# Side-chain mutations in a nanobody against a Giardia THUMP domain protein

A protein surface that mixes hydrocarbon with charge makes two demands on a binder. Nonpolar groups must be covered closely enough to exclude water, while any polar group buried with them needs a partner to replace the water it loses. The site examined here, on a THUMP domain-containing protein from *Giardia intestinalis*, posed this problem with leucine, isoleucine and tyrosine side chains lying among aspartates and arginines. All structures and effects on binding were computed, so they are presumably reasonable estimates but not measurements.

Target sequence: MGKRWVHGRRRMQETGSSEKVPDGCNGILVTSACLDSRTVTKSVVRVLHDYVPAFSLLREECATLEDELAALTQDKGRLVAVPTGVRGFIFVGWARDPRYPDANTVVDCLRKALAEERSFYQVSRIYPVLVTSGFRTTEIHRGTNRVVSVYLGALENADSSIKDLYTKERPLLIKVSASVRHNTSCDVGVVEREVSNAALAAAQALGWHVSIMPAGSDAFLIINVCKTTTYYTMRGDDCKVSYAAVVSQ

Starting nanobody: QVQLQESGGGLVQAGGSLRLSCTTSGLTFSNYSFSWFRQAPGEEREFVGAIYAYSGSTDYADSVKGRFTISRDNAKNTFYLQMNSLKTEDTAVYYCAAAPVLLSVRRRFPSYWGQGTQVTVSS

Predicted starting complex, target first:
């Protein structure tokens, strides 16, 4: 149940003082140069509603007036926009639930929106966040284990033979990168090292042959620490939004 | 066995157009992202463009953006490279490639490769 992260909107929950985003949350982390984070947040939420079928308003699915009233009452809590505590970094999350798509699927849906929506011009990166955690070493190890497990499981679901293409001699190449903002207790070099070690261990425990490489990678494991929350992304690109076609008018 | 086979290569005059096809077998087409690479004599193989699995969105190298278009036909298990406004610099062997979702399509070593087809652009 997503009670804690839904209540983070109010800031009146006693358990929310240092835990704005629950561990294991699913969502997207969006970076923007726009100074008005409310405007960017509204645009992101609107685009999620418009371009991701699972997040559309539920009016078309209601068979009766009673069903419609119930859906309206509960539907507003599906997407939760939470400030990260870092200017220009916005998190929009949803509960990990089979009814909702995973974050990588959501970002793939949004690729079409990038060509059609002017509101995304101010967004520089969209990170599909598969896992969230605290920032302490033990939490980062668990979060890394989880994101690697989710990612490798998704690969095997997409291609049941894919694992066999990787061997000791030709491993799956993973690039690890981290950023740390507004947390003086967290050194980015230490985070990258700890994530790299945990990712290797997690993959090996699952029977995968992997290697950490700075360039020429098959996969990207991206870690963003914003204050006390760590956001975990794993996919086949660096999550940069391209504005190559945008011309200033 | 996963197999990719290019077709449609040939000789064309500069400014002309050519369409390459890549027919696939042995994979669940909808679960893969597809890409085109090219290699000119004496040069390294370079990324040309890609089409992603679920979204169908495309990505292109700067050198071909605006001139080349990638598309896919799920019913025929085939994807295409439409090349317009061809330049002599586009002369190369063109390779199609496939990677399952969530893996990079820009890597020089995708999971599966085709055999290559020659494209020659004359002045």
């Amino acid at each position: 149940m997503g009670k804690r992260w839904v209540h983070g909107r109010r800031r009146m929950q006693e358990t929310g003082s240092s835990e704005k985003v629950p561990d294991g949350c699913n969502g997207i982390l969006v970076t923007s140069a726009c100074l008005d984070s409310r405007t960017v947040t509204k645009s992101v939420v609107r685009v999620l509603h418009d371009y991701v079928p699972a997040f559309s308003l539920l009016r078309e699915e209601c068979a009766t007036l009673e069903d419609e009233l119930a859906a309206l009452t509960q539907d507003k809590g599906r997407l939760v926009a939470v400030p990260t505590g870092v200017r220009g970094f916005i998190f929009v999350g949803w509960a990990r639930d089979p009814r909702y798509p995973d974050a990588n699927t959501v970002v793939d849906c949004l690729r079409k929106a990038l060509a059609e929506e002017r509101s995304f011009y101010q967004v520089s990166r969209i990170y599909p966040v598969l896992v969230t955690s605290g920032f302490r070493t033990t939490e980062i190890h668990r979060g890394t284990n989880r994101v690697v497990s989710v990612y490798l499981g998704a690969l095997e679901n997409a291609d049941s033979s894919i694992k066999d293409l990787y061997t000791k001699e030709r491993p799956l190449l993973i690039k690890v990168s981290a950023s740390v903002r507004h947390n003086t207790s967290c050194d980015v070099g230490v985070v990258e090292r700890e994530v790299s070690n945990a990712a290797l261990a997690a993959a090996q425990a699952l029977g995968w042959h992997v290697s950490i490489m700075p360039a020429g990678s098959d996969a990207f494991l991206i870690i963003n620490v914003c204050k006390t929350t760590t956001y975990y992304t794993m996919r086949g690109d660096d999550c940069k939004v391209s504005y190559a076609a945008v011309v200033s008018q | 066995q996963v197999q990719l086979q290019e077709s449609g290569g040939g000789l064309v005059q500069a400014g002309g157009s050519l369409r390459l096809s890549c027919t696939t077998s042995g994979l669940t087409f909808s679960n893969y992202s597809f890409s085109w690479f090219r290699q000119a004599p004496g040069e390294e193989r370079e990324f040309v463009g890609a089409i992603y699995a679920y979204s169908g969105s495309t990505d292109y190298a700067d050198s071909v953006k605006g001139r080349f278009t990638i598309s896919r036909d799920n019913a025929k298990n085939t994807f295409y490279l439409q090349m317009n406004s061809l330049k002599t610099e586009d002369t190369a062997v063109y390779y199609c490639a496939a990677a399952p979702v969530l893996l990079s399509v820009r890597r020089r070593f995708p999971s599966y490769w085709g055999q290559g087809t020659q494209v020659t652009v004359s002045s």

Residues are numbered sequentially along each chain, without an antibody numbering scheme. In the starting model, the nanobody's CDR3 loop made most of the contacts. Its Pro100, Leu102 and Leu103 lay against helical parts of the target, and its Ser104 and Arg107 met the target loop bearing Asp218. Binder Tyr32 and Tyr112 hydrogen-bonded to target Asp159, while CDR2 rested on target Arg111.

Each trial made one mutation in the reference, meaning the best design up to that point, and was compared with it.

## Pro100Gln

Predicted affinity fell with Pro100Gln, and the starting design remained the reference. The CDR3 proline had rested against target Asp159 and Ile162, whereas the glutamine variant could not be placed reliably. Proline offers a compact nonpolar ring and restricts the backbone, and a flexible, polar glutamine may have given up both advantages.

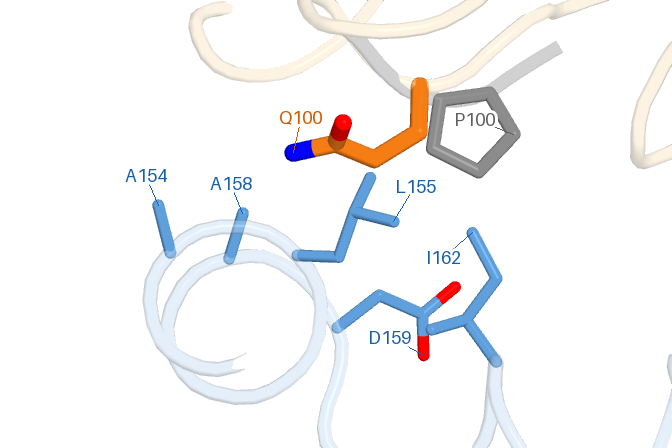
Pro100Gln beside target Leu155, Asp159 and Ile162, with the old side chain gray, the new one orange and target residues blue, as in all the close-ups. Only one of the repeated predictions is pictured each time, with dashes for its possible hydrogen bonds; a bond that most other predictions lack is treated as absent in the text.

## Leu102Arg

The predicted effect of Leu102Arg was neutral, and it was not retained. Binder Leu102 had packed against target Asn104, Tyr151 and Ala154, with its backbone hydrogen-bonded to Tyr151 and Gly236. Arginine kept all of this except the Ala154 contact, and added salt bridges to target Asp102 and Asp108 and a hydrogen bond to Thr105. However, it also brought positive charge close to target Arg235. That repulsion and the cost of desolvation plausibly cancelled the gains.

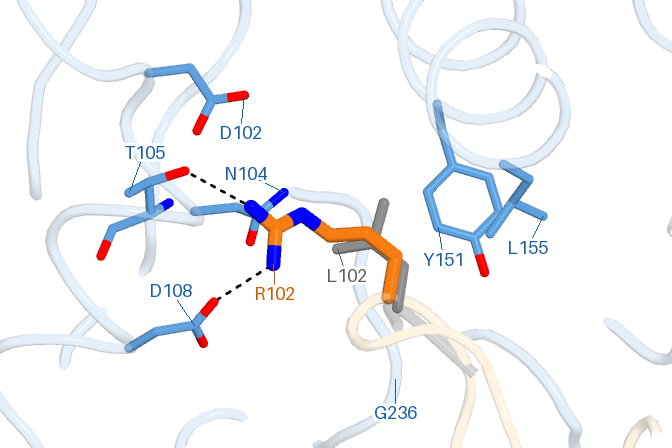
Leu102Arg with target Asp102, Asn104, Thr105, Asp108 and Tyr151.

## Leu103Tyr

Leu103Tyr made the modelled interaction much weaker and was discarded. The binder's leucine had sat against target Leu155, Ile162 and Asp218, but no dependable pose emerged with tyrosine. A rigid ring tipped with a hydroxyl was probably too large for the space between these residues.

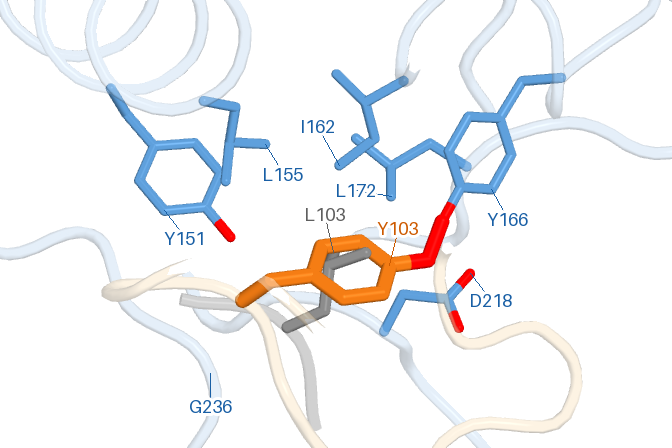
Leu103Tyr among target Leu155, Ile162, Tyr166 and Asp218.

## Leu103Met

With Leu103Met, predicted affinity held steady, so leucine stayed. Methionine preserved the contacts with target Leu155, Ile162 and Asp218 and also reached Tyr166. A flexible nonpolar chain of about leucine's volume could apparently adapt to the space, although its extra reach brought no net benefit.

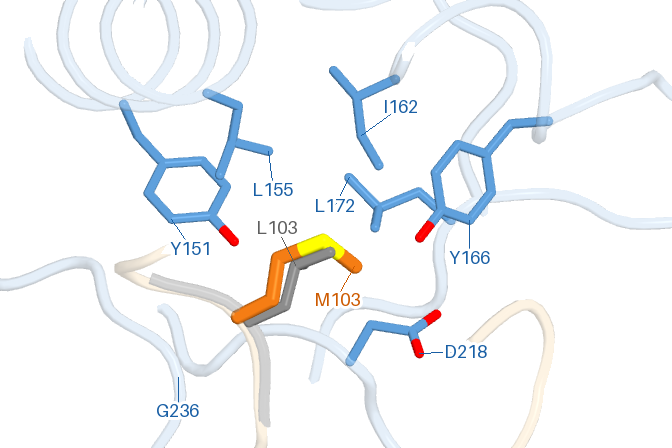
Leu103Met among target Leu155, Ile162, Tyr166 and Asp218.

## Arg107Ser

Arg107Ser raised predicted affinity and became part of the reference. The CDR3 arginine had lain against target Gly216 and Asp218, forming a salt bridge with the latter. Serine kept contact with Asp218 through a hydrogen bond. Elsewhere, binder Leu102 gained packing with target Leu155, and binder Ser104 lost its packing with target Gly236. A small hydroxyl-bearing side chain may have satisfied the carboxylate without the cost of immobilizing a long one, letting the loop settle differently.

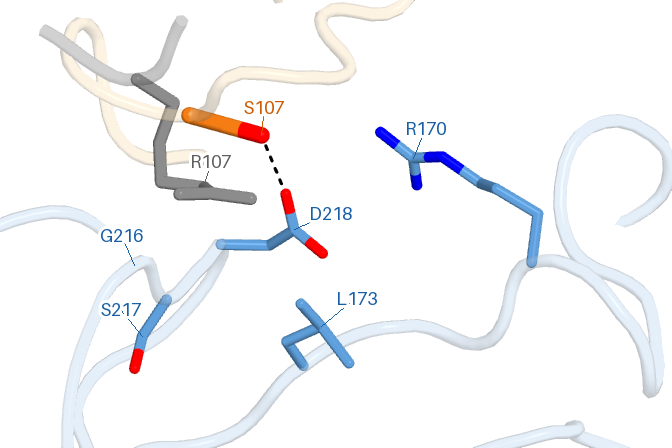
Arg107Ser next to target Gly216, Ser217 and Asp218.

## Ser104Met

The predicted effect of Ser104Met was strongly negative, and the reference was unchanged. Binder Ser104 had fitted against target Asp218, the two joined by a hydrogen bond between their backbones. With methionine, the arrangement of the complex became uncertain. Where main chains approach so closely, a long side chain may have had nowhere to go without forcing them apart.

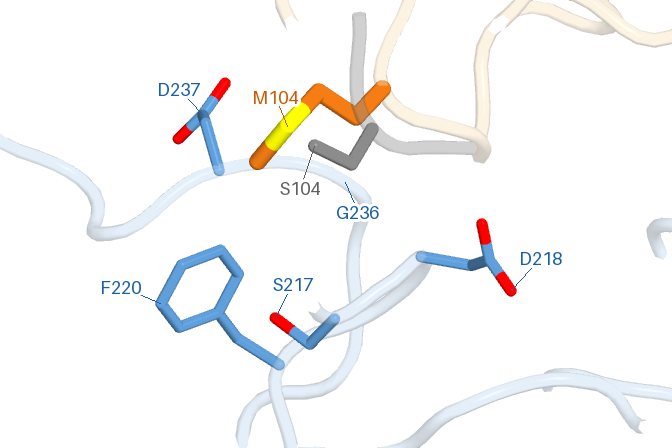
Ser104Met near target Ser217, Asp218, Phe220 and Gly236.

## Leu103Phe

Predicted affinity dropped steeply with Leu103Phe, which was rejected. In place of leucine's packing against target Leu155, Ile162 and Asp218, there was no trustworthy pose to inspect. Since phenylalanine lacks tyrosine's hydroxyl, the aromatic ring itself was the likelier obstacle in both variants.

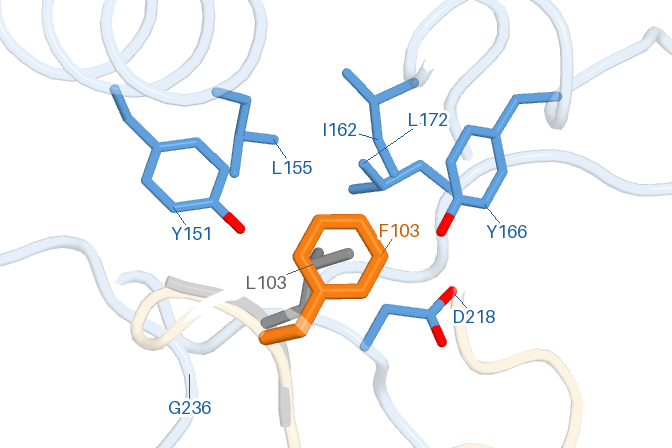
Leu103Phe among target Leu155, Ile162, Tyr166 and Asp218.

## Leu102Val

The modelled interaction weakened with Leu102Val, so leucine was kept. Valine retained the backbone hydrogen bonds and the contacts with target Ala154 and Leu155, but no longer packed against target Asn104 or Tyr151. Binder Leu103 also lost contact with target Ile162, and binder Ser111 replaced Tyr112 in bonding to target Asp159. Leucine and arginine both extended to Asn104 and Tyr151, which suggested that valine was too short.

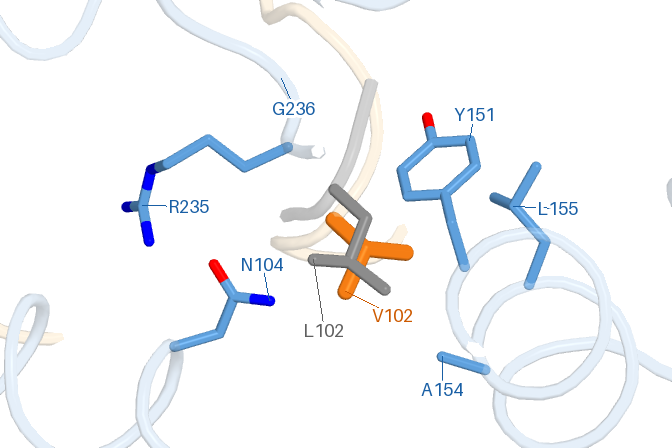
Leu102Val with target Asn104, Tyr151, Ala154 and Leu155.

## Tyr32Phe

Tyr32Phe, in CDR1, left predicted affinity about where it was and was not carried forward. Removing the hydroxyl ended the hydrogen bond to target Asp159, and the ring only grazed Ala158. Binder Tyr112 lost its bond to Asp159 as well, but binder Ser111 formed one, and Pro100 gained packing against target Leu155 and Ala158. These adjustments may have compensated for the loss.

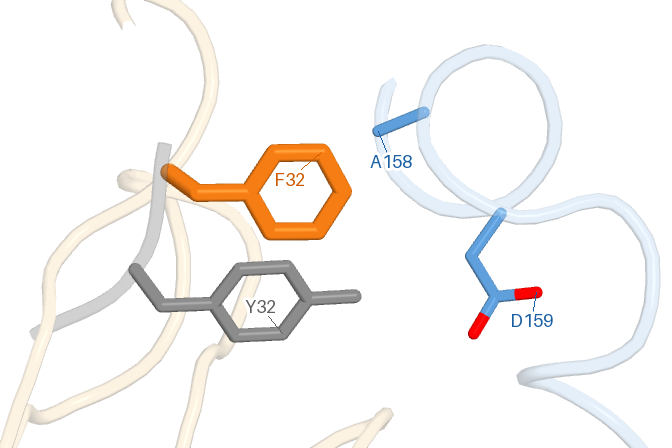
Tyr32Phe beside target Ala158 and Asp159.

## Ser107Phe

Ser107Phe had a negative predicted effect, and serine remained. The binder lost its hydrogen bond and packing with target Asp218, while the new ring leaned on Gly216 instead. Phenylalanine had no donor to offer the carboxylate. Taken with the earlier arginine, this pointed to a position suited to a side chain both small and polar.

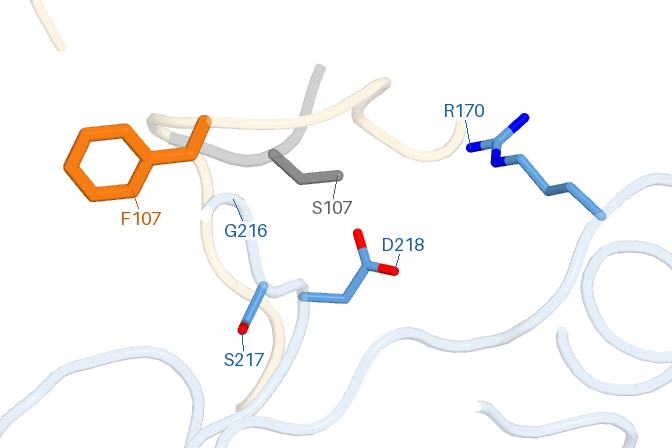
Ser107Phe next to target Gly216, Ser217 and Asp218.

## Ser104Lys

With Ser104Lys, the modelled interaction became far weaker, and the mutation was dropped. Serine's close backbone pairing with target Asp218 gave way to a complex with no well-defined pose. Although lysine could in principle pair with that aspartate, it shares methionine's length, and poor fit probably outweighed any attraction.

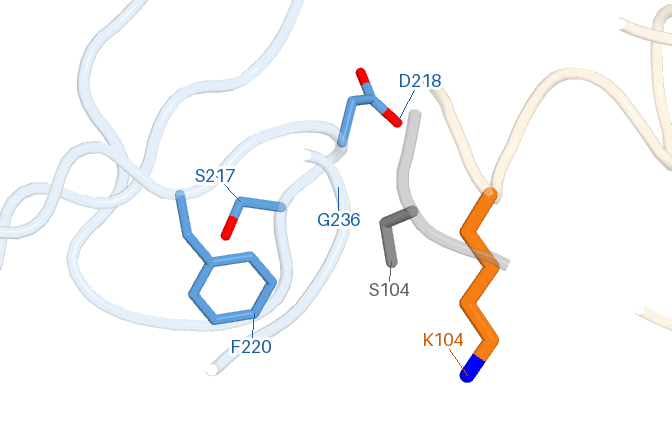
Ser104Lys near target Ser217, Asp218, Phe220 and Gly236.

## Phe109Gly

Phe109Gly produced no appreciable change in predicted affinity, and the reference stood. The CDR3 phenylalanine had lain against target Arg170, whereas glycine made only marginal contact with Asp218. Binder Ser104 meanwhile regained its packing on target Gly236. Aromatic rings can associate favorably with arginine, but this pairing seemed to contribute little.

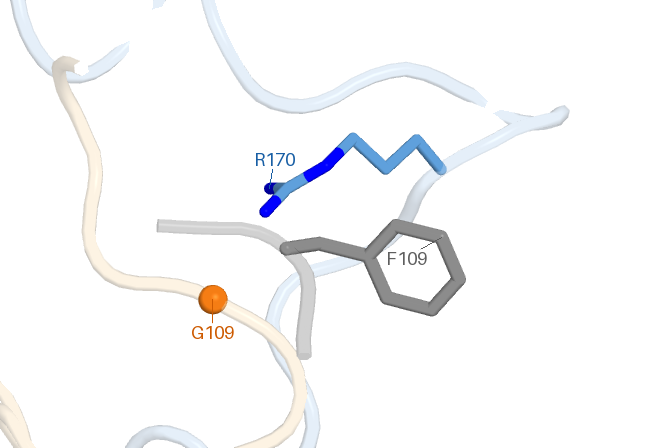
Phe109Gly beside target Arg170.

## Pro110His

The modelled interaction was about as strong with Pro110His as without it, and proline stayed. This CDR3 residue had made no consistent contact, and histidine only brushed target Leu165. Binder Tyr32 and Tyr112 both lost their hydrogen bonds to target Asp159, while binder Ser111 gained bonds to target Asp159 and Ser161. The polar partners along this edge thus appeared interchangeable.

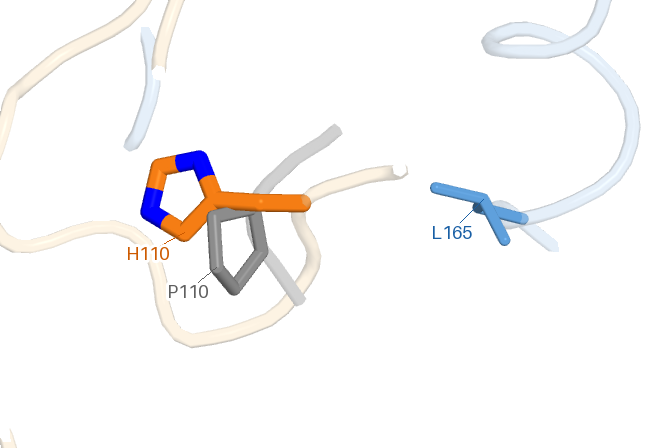
Pro110His near target Leu165, with the old binder superimposed on the new pose.

## Phe109Ser

For Phe109Ser, the predicted effect was negligible, and it was not adopted. The ring's packing against target Arg170 was replaced by a hydrogen bond from the binder's backbone to the same residue. Similar outcomes with phenylalanine, glycine and serine implied that the side chain here mattered little.

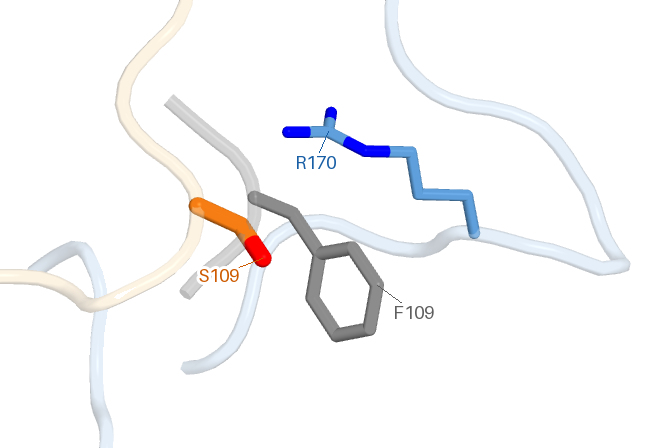
Phe109Ser beside target Arg170.

## Leu103Ala

Leu103Ala lowered predicted affinity and was set aside. Where leucine had packed against target Leu155, Ile162 and Asp218, alanine made only glancing contact with Tyr151, Leu155, Asp218 and Gly236. Binder Leu102 also lost its packing on target Ala154 and Leu155. New contacts of binder Ser55 with target Asp108 and binder Ser104 with target Gly236 did not make up the difference. A methyl group probably underfilled the space that the aromatic rings had overfilled.

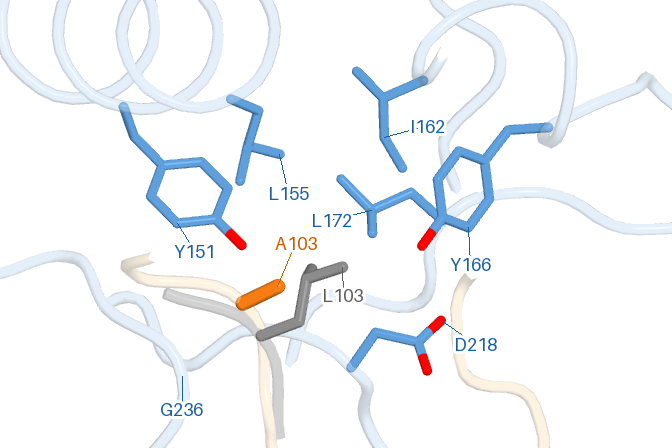
Leu103Ala among target Tyr151, Leu155, Ile162, Asp218 and Gly236.

## Ser104Asn

The modelled interaction grew stronger with Ser104Asn, which joined Arg107Ser in the reference. The binder's new asparagine preserved serine's backbone pairing and packing with target Asp218. It added a hydrogen bond to the backbone of target Ser217 and packed against Phe220 and Gly236. Its short amide side chain apparently filled the available room and found a polar partner, without the excess length of methionine or lysine.

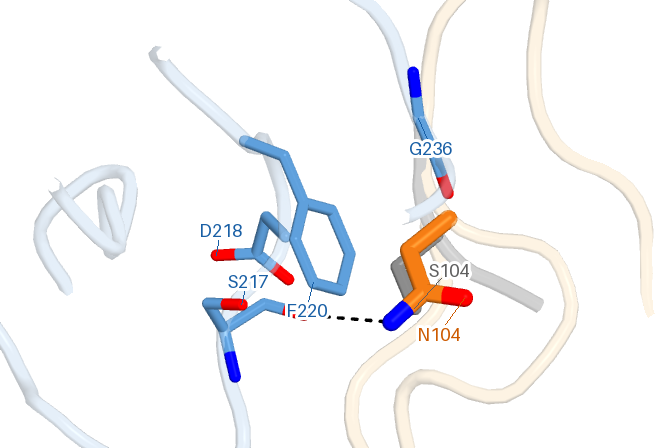
Ser104Asn near target Ser217, Asp218, Phe220 and Gly236.

## Ser111Pro

Predicted affinity rose with Ser111Pro, and the mutation was kept. The CDR3 serine had only skimmed target Ile162, Leu165 and Tyr166, whereas proline packed against Ile162. Binder Pro100 and Leu103 gained packing with target Leu155 and Asp218, respectively, while binder Phe109 lost its packing on target Arg170. The nonpolar ring suited this hydrophobic surface and, following Pro110, may also have stiffened the loop in a favorable shape.

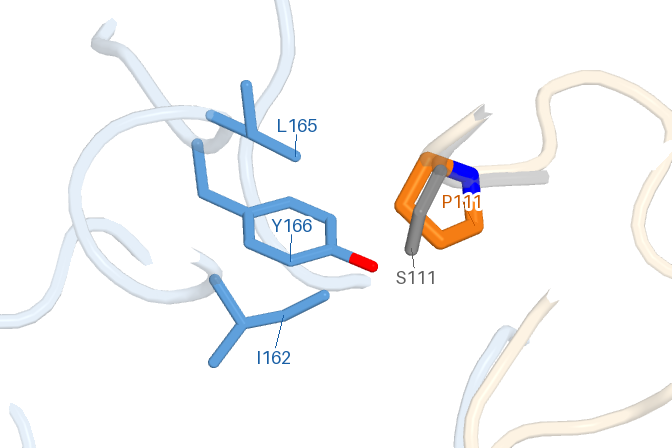
Ser111Pro with target Ile162, Leu165 and Tyr166.

## The resulting design and the preferences of the site

The best design overall was Ser104Asn/Arg107Ser/Ser111Pro. Its predicted affinity was far higher than that of the starting nanobody, and its interface was modelled with confidence.

Final nanobody: QVQLQESGGGLVQAGGSLRLSCTTSGLTFSNYSFSWFRQAPGEEREFVGAIYAYSGSTDYADSVKGRFTISRDNAKNTFYLQMNSLKTEDTAVYYCAAAPVLLNVRSRFPPYWGQGTQVTVSS

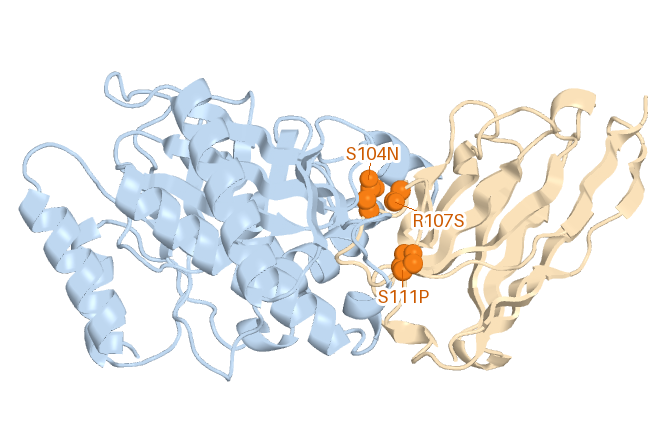
The whole final complex, with the target pale blue, the binder pale orange and the side chains that differ from the start as orange spheres.

The predictions favored an interface carried by CDR3, with nonpolar side chains of moderate size over target Tyr151, Leu155 and Ile162. Binder position 103 needed leucine or methionine, and position 102 needed the reach of leucine or arginine. Proline was preferred at positions 100 and 111, both against Ile162. Along the target's Ser217 and Asp218, the predictions favored short polar residues in the binder: asparagine at 104, with its backbone pairing intact, and serine at 107. Binder positions 32, 109 and 110 tolerated the replacements tried, although target Asp159 kept a hydrogen-bonding partner whenever the tyrosines released it.

The changes most strongly disfavored in the models were aromatic rings at binder position 103 and long side chains at 104. Shortening 102 or 103, placing bulk at 107 and exchanging Pro100 for glutamine also carried predicted costs. Salt bridges offered no net advantage where they were examined, so the predictions favored choosing each side chain for its fit before its charge.